The target, a cell wall hydrolase or one domain of it: MMGTALLCLAMNVYHEARGETMTGQYAVAHVVMNRVEDRRWPNDVCKVVKQRKSKTKCQFSWWCDGKSDRPKEEYAWYYAQMIATDVIKGNVPDFTGGSTHYHASNVKPYWADKMLYQGDFGTHYFFREYANFPLTK

The starting nanobody: QVQLQESGGGLVQPGGSLRLSCIASGRTDSIYYMGWFRQVPGKERTFVSGIFTEDDFPYYVNSVKGRFTISRDRAKNTVYLQMNSLKPEDTAVYYCAARALGTFDLYWGQGTQVTVSS

Computed backbone of the complex, before any changes:
């Protein structure tokens, strides 16, 4: 049996990253956990995973696409659960430099030029936001 | 189904070096992650360094960056931890760990003692 946070993280890895390299799948899991630790995001794994952009759009589209979320690819689901376990337990700590955003290498989102690039993991480019700094300079 | 055997621990002076080795045997074809953890008596094991076997991507806890290097010999199913510029706070039992298909638990070696003292 999996706890609620573990299940939410595993579901997100499965839907967002199945078929990526192991490095890429762990990186996606870490983005969720990095958001949880960042005050600009919900401080709960499931709330981060299920976060909406609008009434019809979610941060992770699989949550809002109206289709069954049930994992049907047994090996991919098994990998997702192992990855989520390792990330939550600290067995594989963050290597993404605190990344909170990623995009596929074949797209160019408007926000990518405004964030700190952290690396390529799998077929995605990973980024974090700049920290707030005092404006008194 | 995976067995891990560490070697290379010992006693060394501050500033010295040691090289740890971990040989994997058994069903090693399913291993996709290997790493090193360390444990001080009375505390939980903590991460030191890891490597993904698919792309040999290495990573480290901040306290060892620049001093420790993880590497792998694919042909021998062996991972190494080169430990340079050792400090007394590096004193611990070092465990090799592996993640393989077929279990939710990590495979662990028996550990090797590293002692850094003047």
């Amino acid at each position: 049996m999996m706890g609620t946070a573990l299940l939410c993280l595993a579901m997100n890895v499965y839907h967002e990253a199945r078929g990526e390299t192991m490095t890429g799948q762990y990186a996606v899991a870490h983005v969720v956990m990095n958001r949880v630790e960042d005050r600009r995001w919900p401080n709960d794994v499931c709330k981060v995973v299920k976060q909406r952009k609008s009434k019809t759009k979610c941060q992770f589209s699989w949550w809002c696409d109206g289709k069954s979320d049930r994992p049907k690819e047994e090996y991919a689901w098994y990998y997702a659960q192992m990855i989520a376990t390792d990330v939550i337990k600290g067995n594989v700590p963050d290597f993404t430099g605190g990344s909170t955003h990623y995009h596929a290498s074949n797209v160019k989102p408007y926000w990518a030029d405004k964030m700190l690039y952290q690396g390529d993991f799998g077929t995605h480019y990973f980024f974090r936001e700049y920290a707030n700094f005092p404006l008194t300079k | 189904q995976v067995q891990l055997q560490e070697s290379g621990g010992g006693l060394v002076q501050p500033g010295g070096s040691l090289r740890l080795s971990c040989i994997a045997s058994g069903r090693t074809d399913s291993i996709y992650y290997m790493g090193w953890f360390r444990q001080v008596p009375g505390k939980e094991r903590t991460f030191v360094s890891g490597i993904f076997t698919e792309d040999d991507f290495p990573y480290y806890v901040n306290s060892v960056k620049g001093r420790f290097t993880i590497s792998r010999d694919r042909a021998k199913n062996t991972v190494y931890l080169q430990m340079n510029s050792l400090k007394p706070e590096d004193t611990a039992v070092y465990y090799c760990a592996a993640r393989a298909l077929g279990t939710f638990d990590l495979y662990w070696g028996q550990g090797t003692q590293v002692t850094v003292s003047s």

The site combined target helices bearing M22, T23, Y26 and the stretch from Y78 to D86 with a loop running from N91 to F95 and the strand residue F121. The nanobody's CDR1 lay against target M22, Y26, M82 and V92, its CDR2 covered target T23, F95 and F121, and its CDR3 followed the helix bearing target Y78. Numbering is sequential along each chain and follows no antibody scheme. All structures and outcomes here were computed, not measured.

## Variant 1: F57M

Binder F57, in CDR2, rested against target T23, F95 and F121. In the prediction, F57M seemed to hurt binding, and the start remained the running best. Methionine still reached target T23 and F121 but lost F95, while binder R99 lost target M82. A flexible chain probably filled the space beside the target's aromatic rings less well than another ring did.

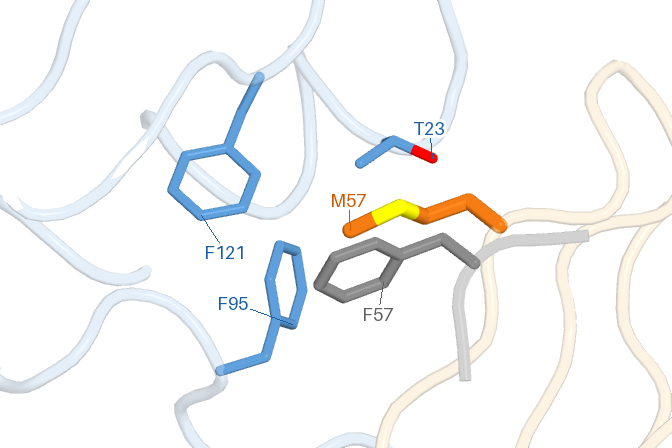
F57M beside target T23, F95 and F121, with the old side chain gray, the new one orange and target residues blue. Here and below, any dashes link polar atoms that lie close in one sampled model; the text goes by what most predictions agree on, which may be fewer bonds.

## Variant 2: R99Y

In CDR3, binder R99 lay against target M82 and formed a salt bridge with D86. Given R99Y, the variant was expected to bind far more weakly than the running best and was dropped. No reliable pose emerged, so its contacts were unknown. Losing the positive charge opposite target D86 was a plausible cause.

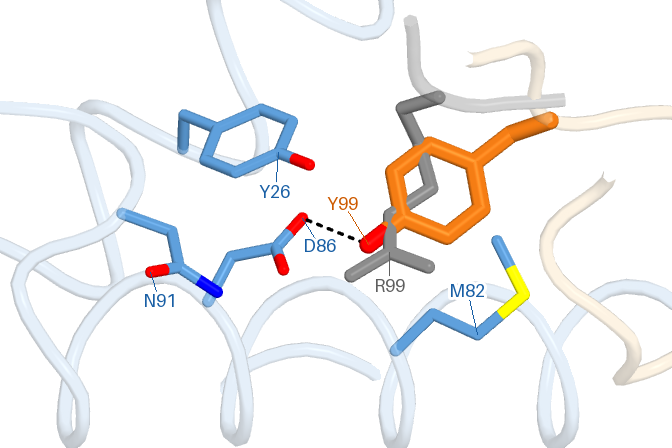
R99Y with target Y26, M82, D86 and N91.

## Variant 3: R99W

The same arginine, partner to target M82 and D86, became tryptophan. Here R99W lowered predicted binding and was not kept. The indole met target N91 and V92 instead, and among other shifts binder Y32 gained a hydrogen bond to target D86. Both aromatic replacements removed the charge, suggesting that bulk could not substitute for the salt bridge.

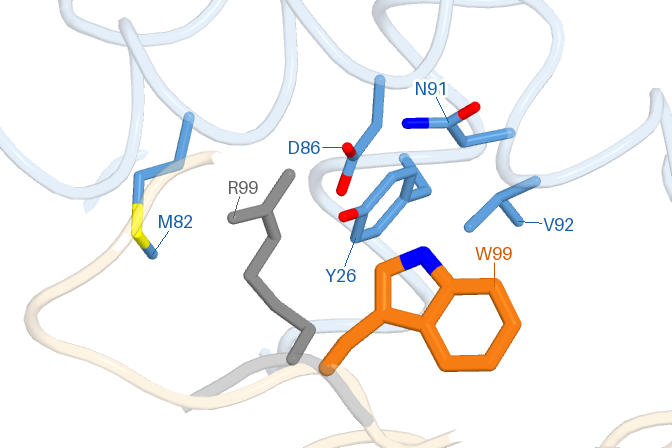
R99W with target Y26, M82, D86, N91 and V92.

## Variant 4: F52L/F104V

Binder F52, in CDR2, touched target T23, Y26 and F95, while binder F104, in CDR3, covered target Y78, Q81 and M82. F52L/F104V seemed to make little difference to computed binding, leaving the running best unchanged. Leucine lost target F95, and valine only grazed target T85, K89 and N91. Binder Y32 and R99 made new contacts with target D86 while losing others. These gains may have offset the lost packing, but the contacts did not clearly explain the tie.

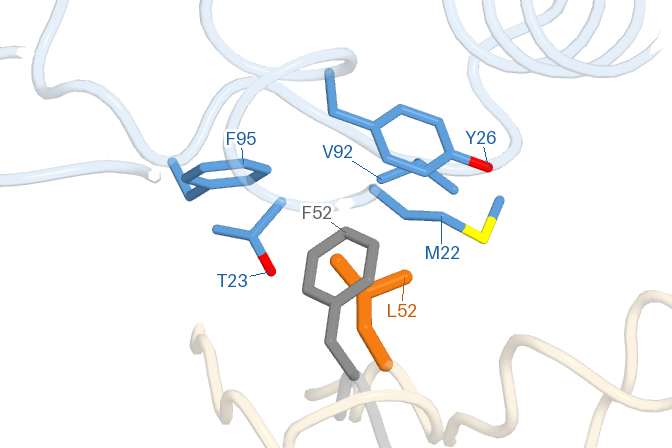
The F52L mutation of this pair, with target M22, T23, Y26, V92 and F95.

## Variant 5: F52L

This variant changed only binder F52, the ring against target T23, Y26 and F95. With F52L alone, it was expected to fall short of the running best in binding and was set aside. Leucine kept target T23 and Y26 but again missed F95, which probably accounted for the loss. Why the same mutation fared better alongside F104V remained unclear.

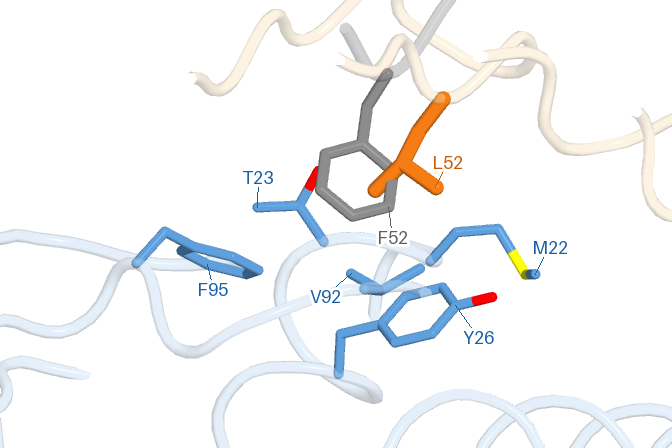
F52L with target M22, T23, Y26, V92 and F95.

## Variant 6: Y32F/R99K

Binder Y32, in CDR1, sat among target M22, Y26 and M82 and hydrogen-bonded to Y26; binder R99 touched target M82 and paired with D86. Here Y32F/R99K raised predicted binding, and the variant became the running best.

Phenylalanine kept the packing without the hydrogen bond. Lysine preserved arginine's contacts and also packed against target D86, although binder F37 and Y59 lost touch with target N91 and V92, respectively. A less polar ring may have suited the methionines, or lysine may have fitted the aspartate better; neither mutation was tested alone.

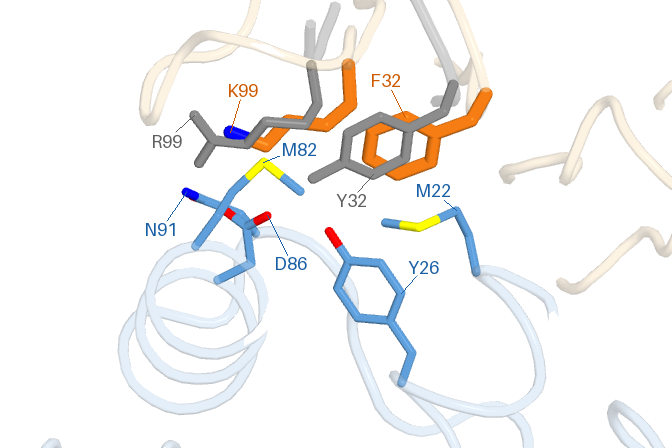
Y32F/R99K with target M22, Y26, M82, D86 and N91.

## Variant 7: F32E/F52W

Binder F32 now contacted target M22, Y26 and M82, and binder F52 still met target T23, Y26 and F95. F32E/F52W appeared to hurt modelled binding badly and was discarded. Glutamate only brushed target M22, Y79 and M82, while tryptophan traded target F95 for V92. Binder F57 also lost target F95, and binder T103 lost its backbone hydrogen bond to target Y78. A charge in a greasy patch, an oversized ring, or both could have been responsible.

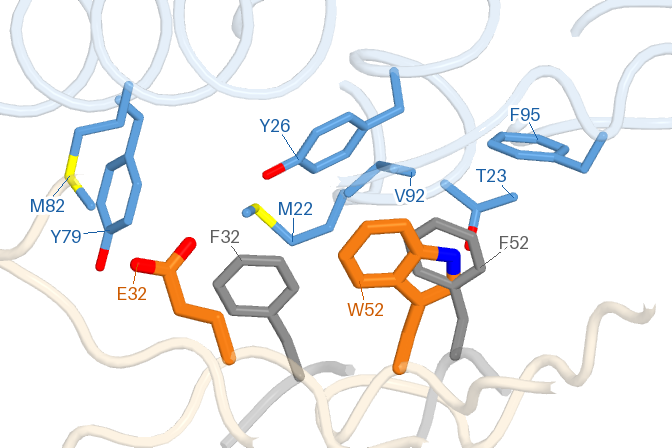
F32E/F52W with target M22, T23, Y26, Y79, M82, V92 and F95.

## Variant 8: L106K

Binder L106, late in CDR3, leaned on target N91. Given L106K, predicted binding fell far below that of the running best, so leucine stayed. The complex could not be modelled with confidence, leaving no contacts to explain the drop. One possibility was that a charged side chain disturbed packing that supported CDR3.

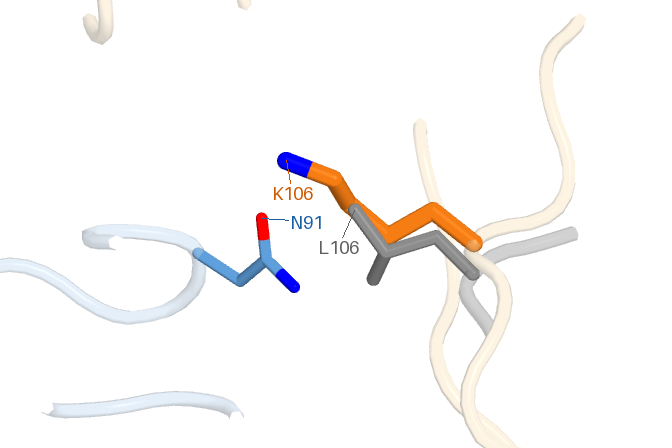
L106K beside target N91.

## Variant 9: L101F

In the running best, binder L101 of CDR3 touched target M22 and Y79. Here L101F kept computed binding about steady and was not adopted. Phenylalanine met the same residues, suggesting that leucine already supplied the hydrophobic surface this spot could use.

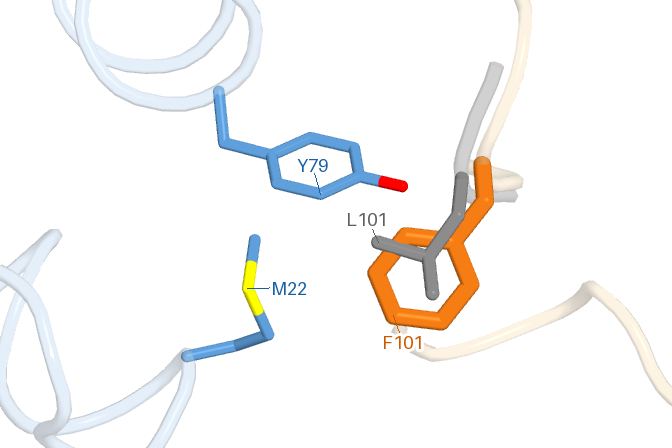
L101F with target M22 and Y79.

## Variant 10: Y59E/T103M

Binder Y59, in CDR2, lay along target P93, D94 and F95 and hydrogen-bonded to the P93 backbone. Binder T103, in CDR3, made a backbone hydrogen bond to target Y78. Y59E/T103M seemed to weaken predicted binding sharply and was rejected. Glutamate retained only target F95, while methionine lost the hydrogen bond and scarcely reached target Y78 and M82. Replacing a ring with an acid near target D94 was plausibly costly, but the two effects could not be separated.

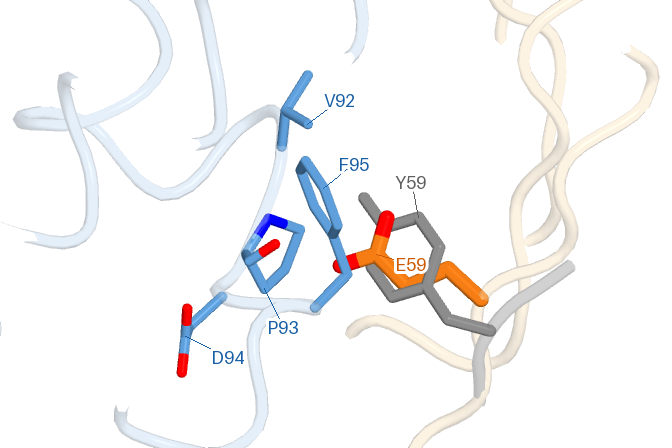
The Y59E mutation of this pair, with target V92, P93, D94 and F95.

## Variant 11: G102D

Binder G102, in CDR3, hydrogen-bonded through its backbone to target Y78. Given G102D, the variant was expected to surpass the running best in binding, and the mutation was carried forward with Y32F/R99K. Aspartate lost that bond and made only marginal contact with target Y78, so the contacts did not explain the gain. Replacing a flexible glycine might have steadied the loop.

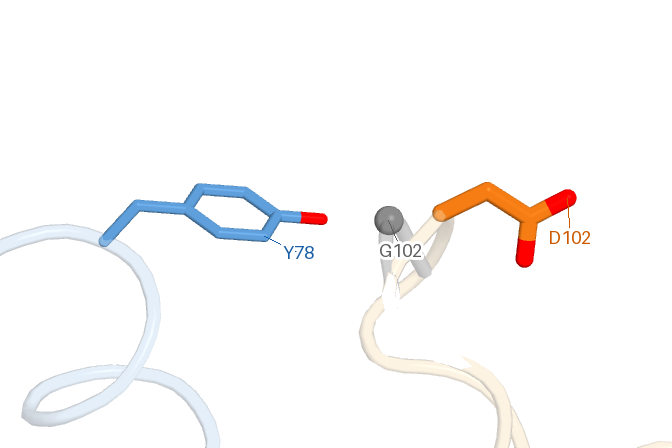
G102D beside target Y78.

## Variant 12: F104D

Binder F104 now spanned target Y78, Q81, M82 and T85 along the helix. Here F104D greatly lowered modelled binding and was not retained. Aspartate left that surface and only skimmed target D86 and N91. A new salt bridge between binder D105 and target K89 did not compensate. Since valine had been tolerated here alongside F52L, the acid's charge probably mattered beyond the loss of the ring.

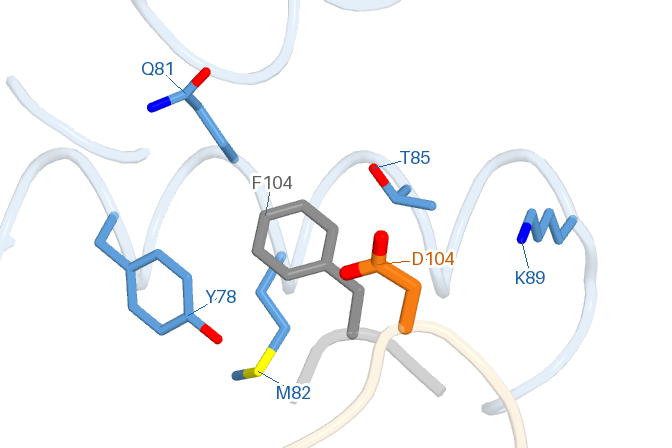
F104D with target Y78, Q81, M82, T85 and K89.

## Variant 13: L101F with D102

With G102D in place, binder L101 rested on target Y79. In this setting, L101F seemed not to matter for predicted binding, and leucine again stayed. Phenylalanine added contact with target M22 and a backbone hydrogen bond to Y78, but binder E54 lost its bond to the backbone of target M22. The gains and the loss may have cancelled.

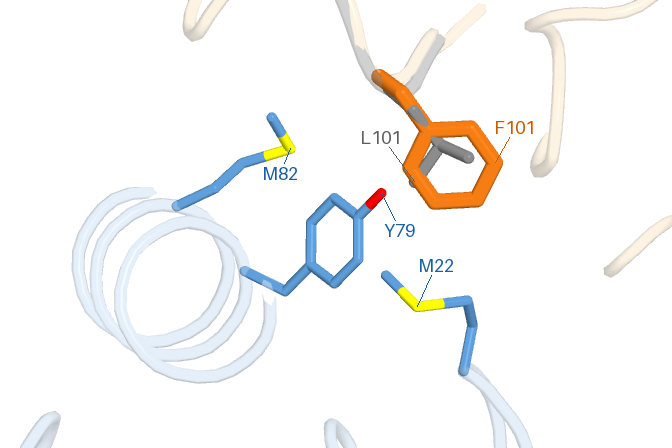
L101F with target M22, Y79 and M82.

## Variant 14: F32V

Binder F32 still filled the space by target M22, Y26 and M82. With F32V, the variant was expected to bind better than the running best and replaced it. Valine touched only target M22, but neighbouring binder Y33 gained packing and a hydrogen bond with target D86. Binder Y59 regained target V92, and binder K99 lost its packing against target D86 while keeping the salt bridge. The smaller side chain probably let its neighbours settle more favorably.

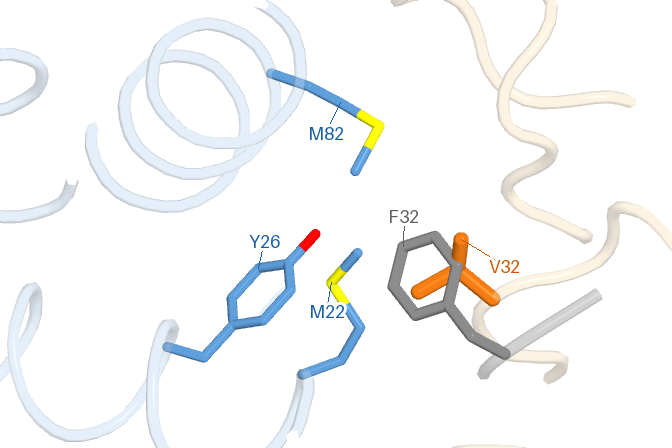
F32V with target M22, Y26 and M82.

## Variant 15: Y59F

Binder Y59 now covered target V92, P93 and F95. Here Y59F left predicted binding about level, and tyrosine was retained. Phenylalanine made the same contacts, implying that the ring did the work against this hydrophobic loop and the hydroxyl added little.

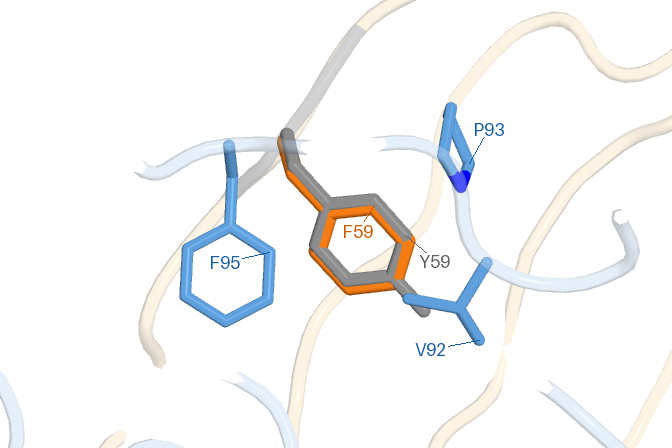
Y59F with target V92, P93 and F95.

## Variant 16: D55Q/F57H

In CDR2, binder D55 hydrogen-bonded to target T23, and binder F57 nestled against target T23, F95 and F121. D55Q/F57H appeared to damage computed binding severely and was not kept. Glutamine touched target T23 and bonded to the backbone of D120 and G122. Histidine lost target T23, kept F95 and F121, and bonded to the F95 backbone. Among other shifts, binder Y33 lost target D86. The new hydrogen bonds perhaps failed to repay the cost of burying polar groups, though neither mutation could be blamed alone.

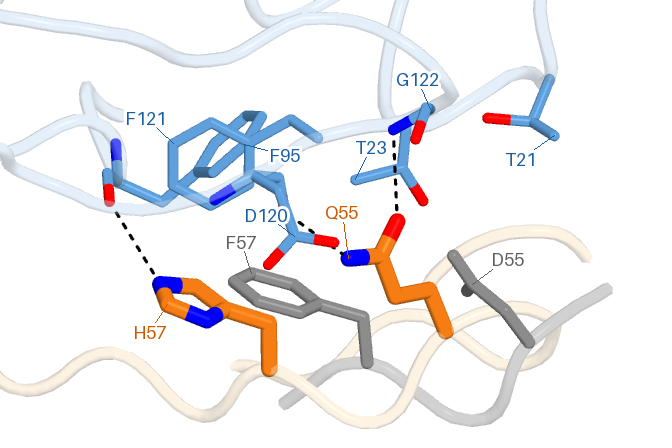
D55Q/F57H with target T21, T23, F95, D120, F121 and G122.

## The resulting design

The best design overall was variant 14: QVQLQESGGGLVQPGGSLRLSCIASGRTDSIVYMGWFRQVPGKERTFVSGIFTEDDFPYYVNSVKGRFTISRDRAKNTVYLQMNSLKPEDTAVYYCAAKALDTFDLYWGQGTQVTVSS

It carried Y32V/R99K/G102D relative to the start and was predicted to bind far better, with a confidently modelled interface.

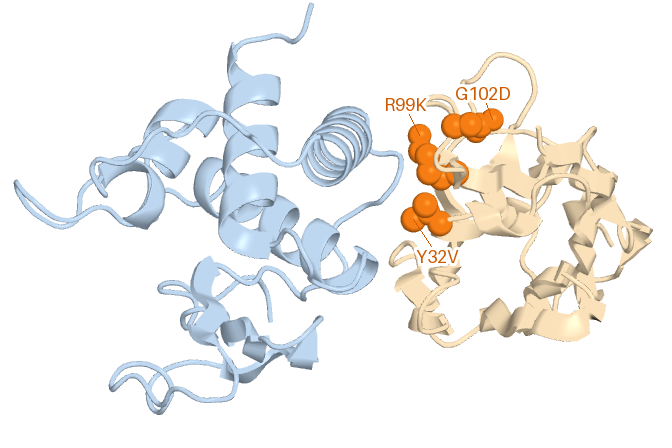
The whole final complex, with the target pale blue, the binder pale orange and the side chains that differ from the start as orange spheres.

## What the target wants

The predictions favored phenylalanines at binder positions 52 and 57, against the target patch around T23 and F95, and either tyrosine or phenylalanine at 59, over the V92 to F95 loop. They favored a positive side chain at binder 99 opposite target D86, which binder Y33 also engaged once position 32 held a small hydrophobic valine. In CDR3, the preferred design kept hydrophobic F104 on the target helix and L106 by target N91. Binder 101 accepted leucine or phenylalanine, and aspartate outperformed glycine at 102 for no evident reason.

The predictions disfavored aromatics at binder 99, an acid at 104, lysine at 106, and the lone swaps F52L and F57M. Acids at binder 32 or 59 and the polar pair D55Q/F57H also looked risky, although that evidence came only from paired mutations.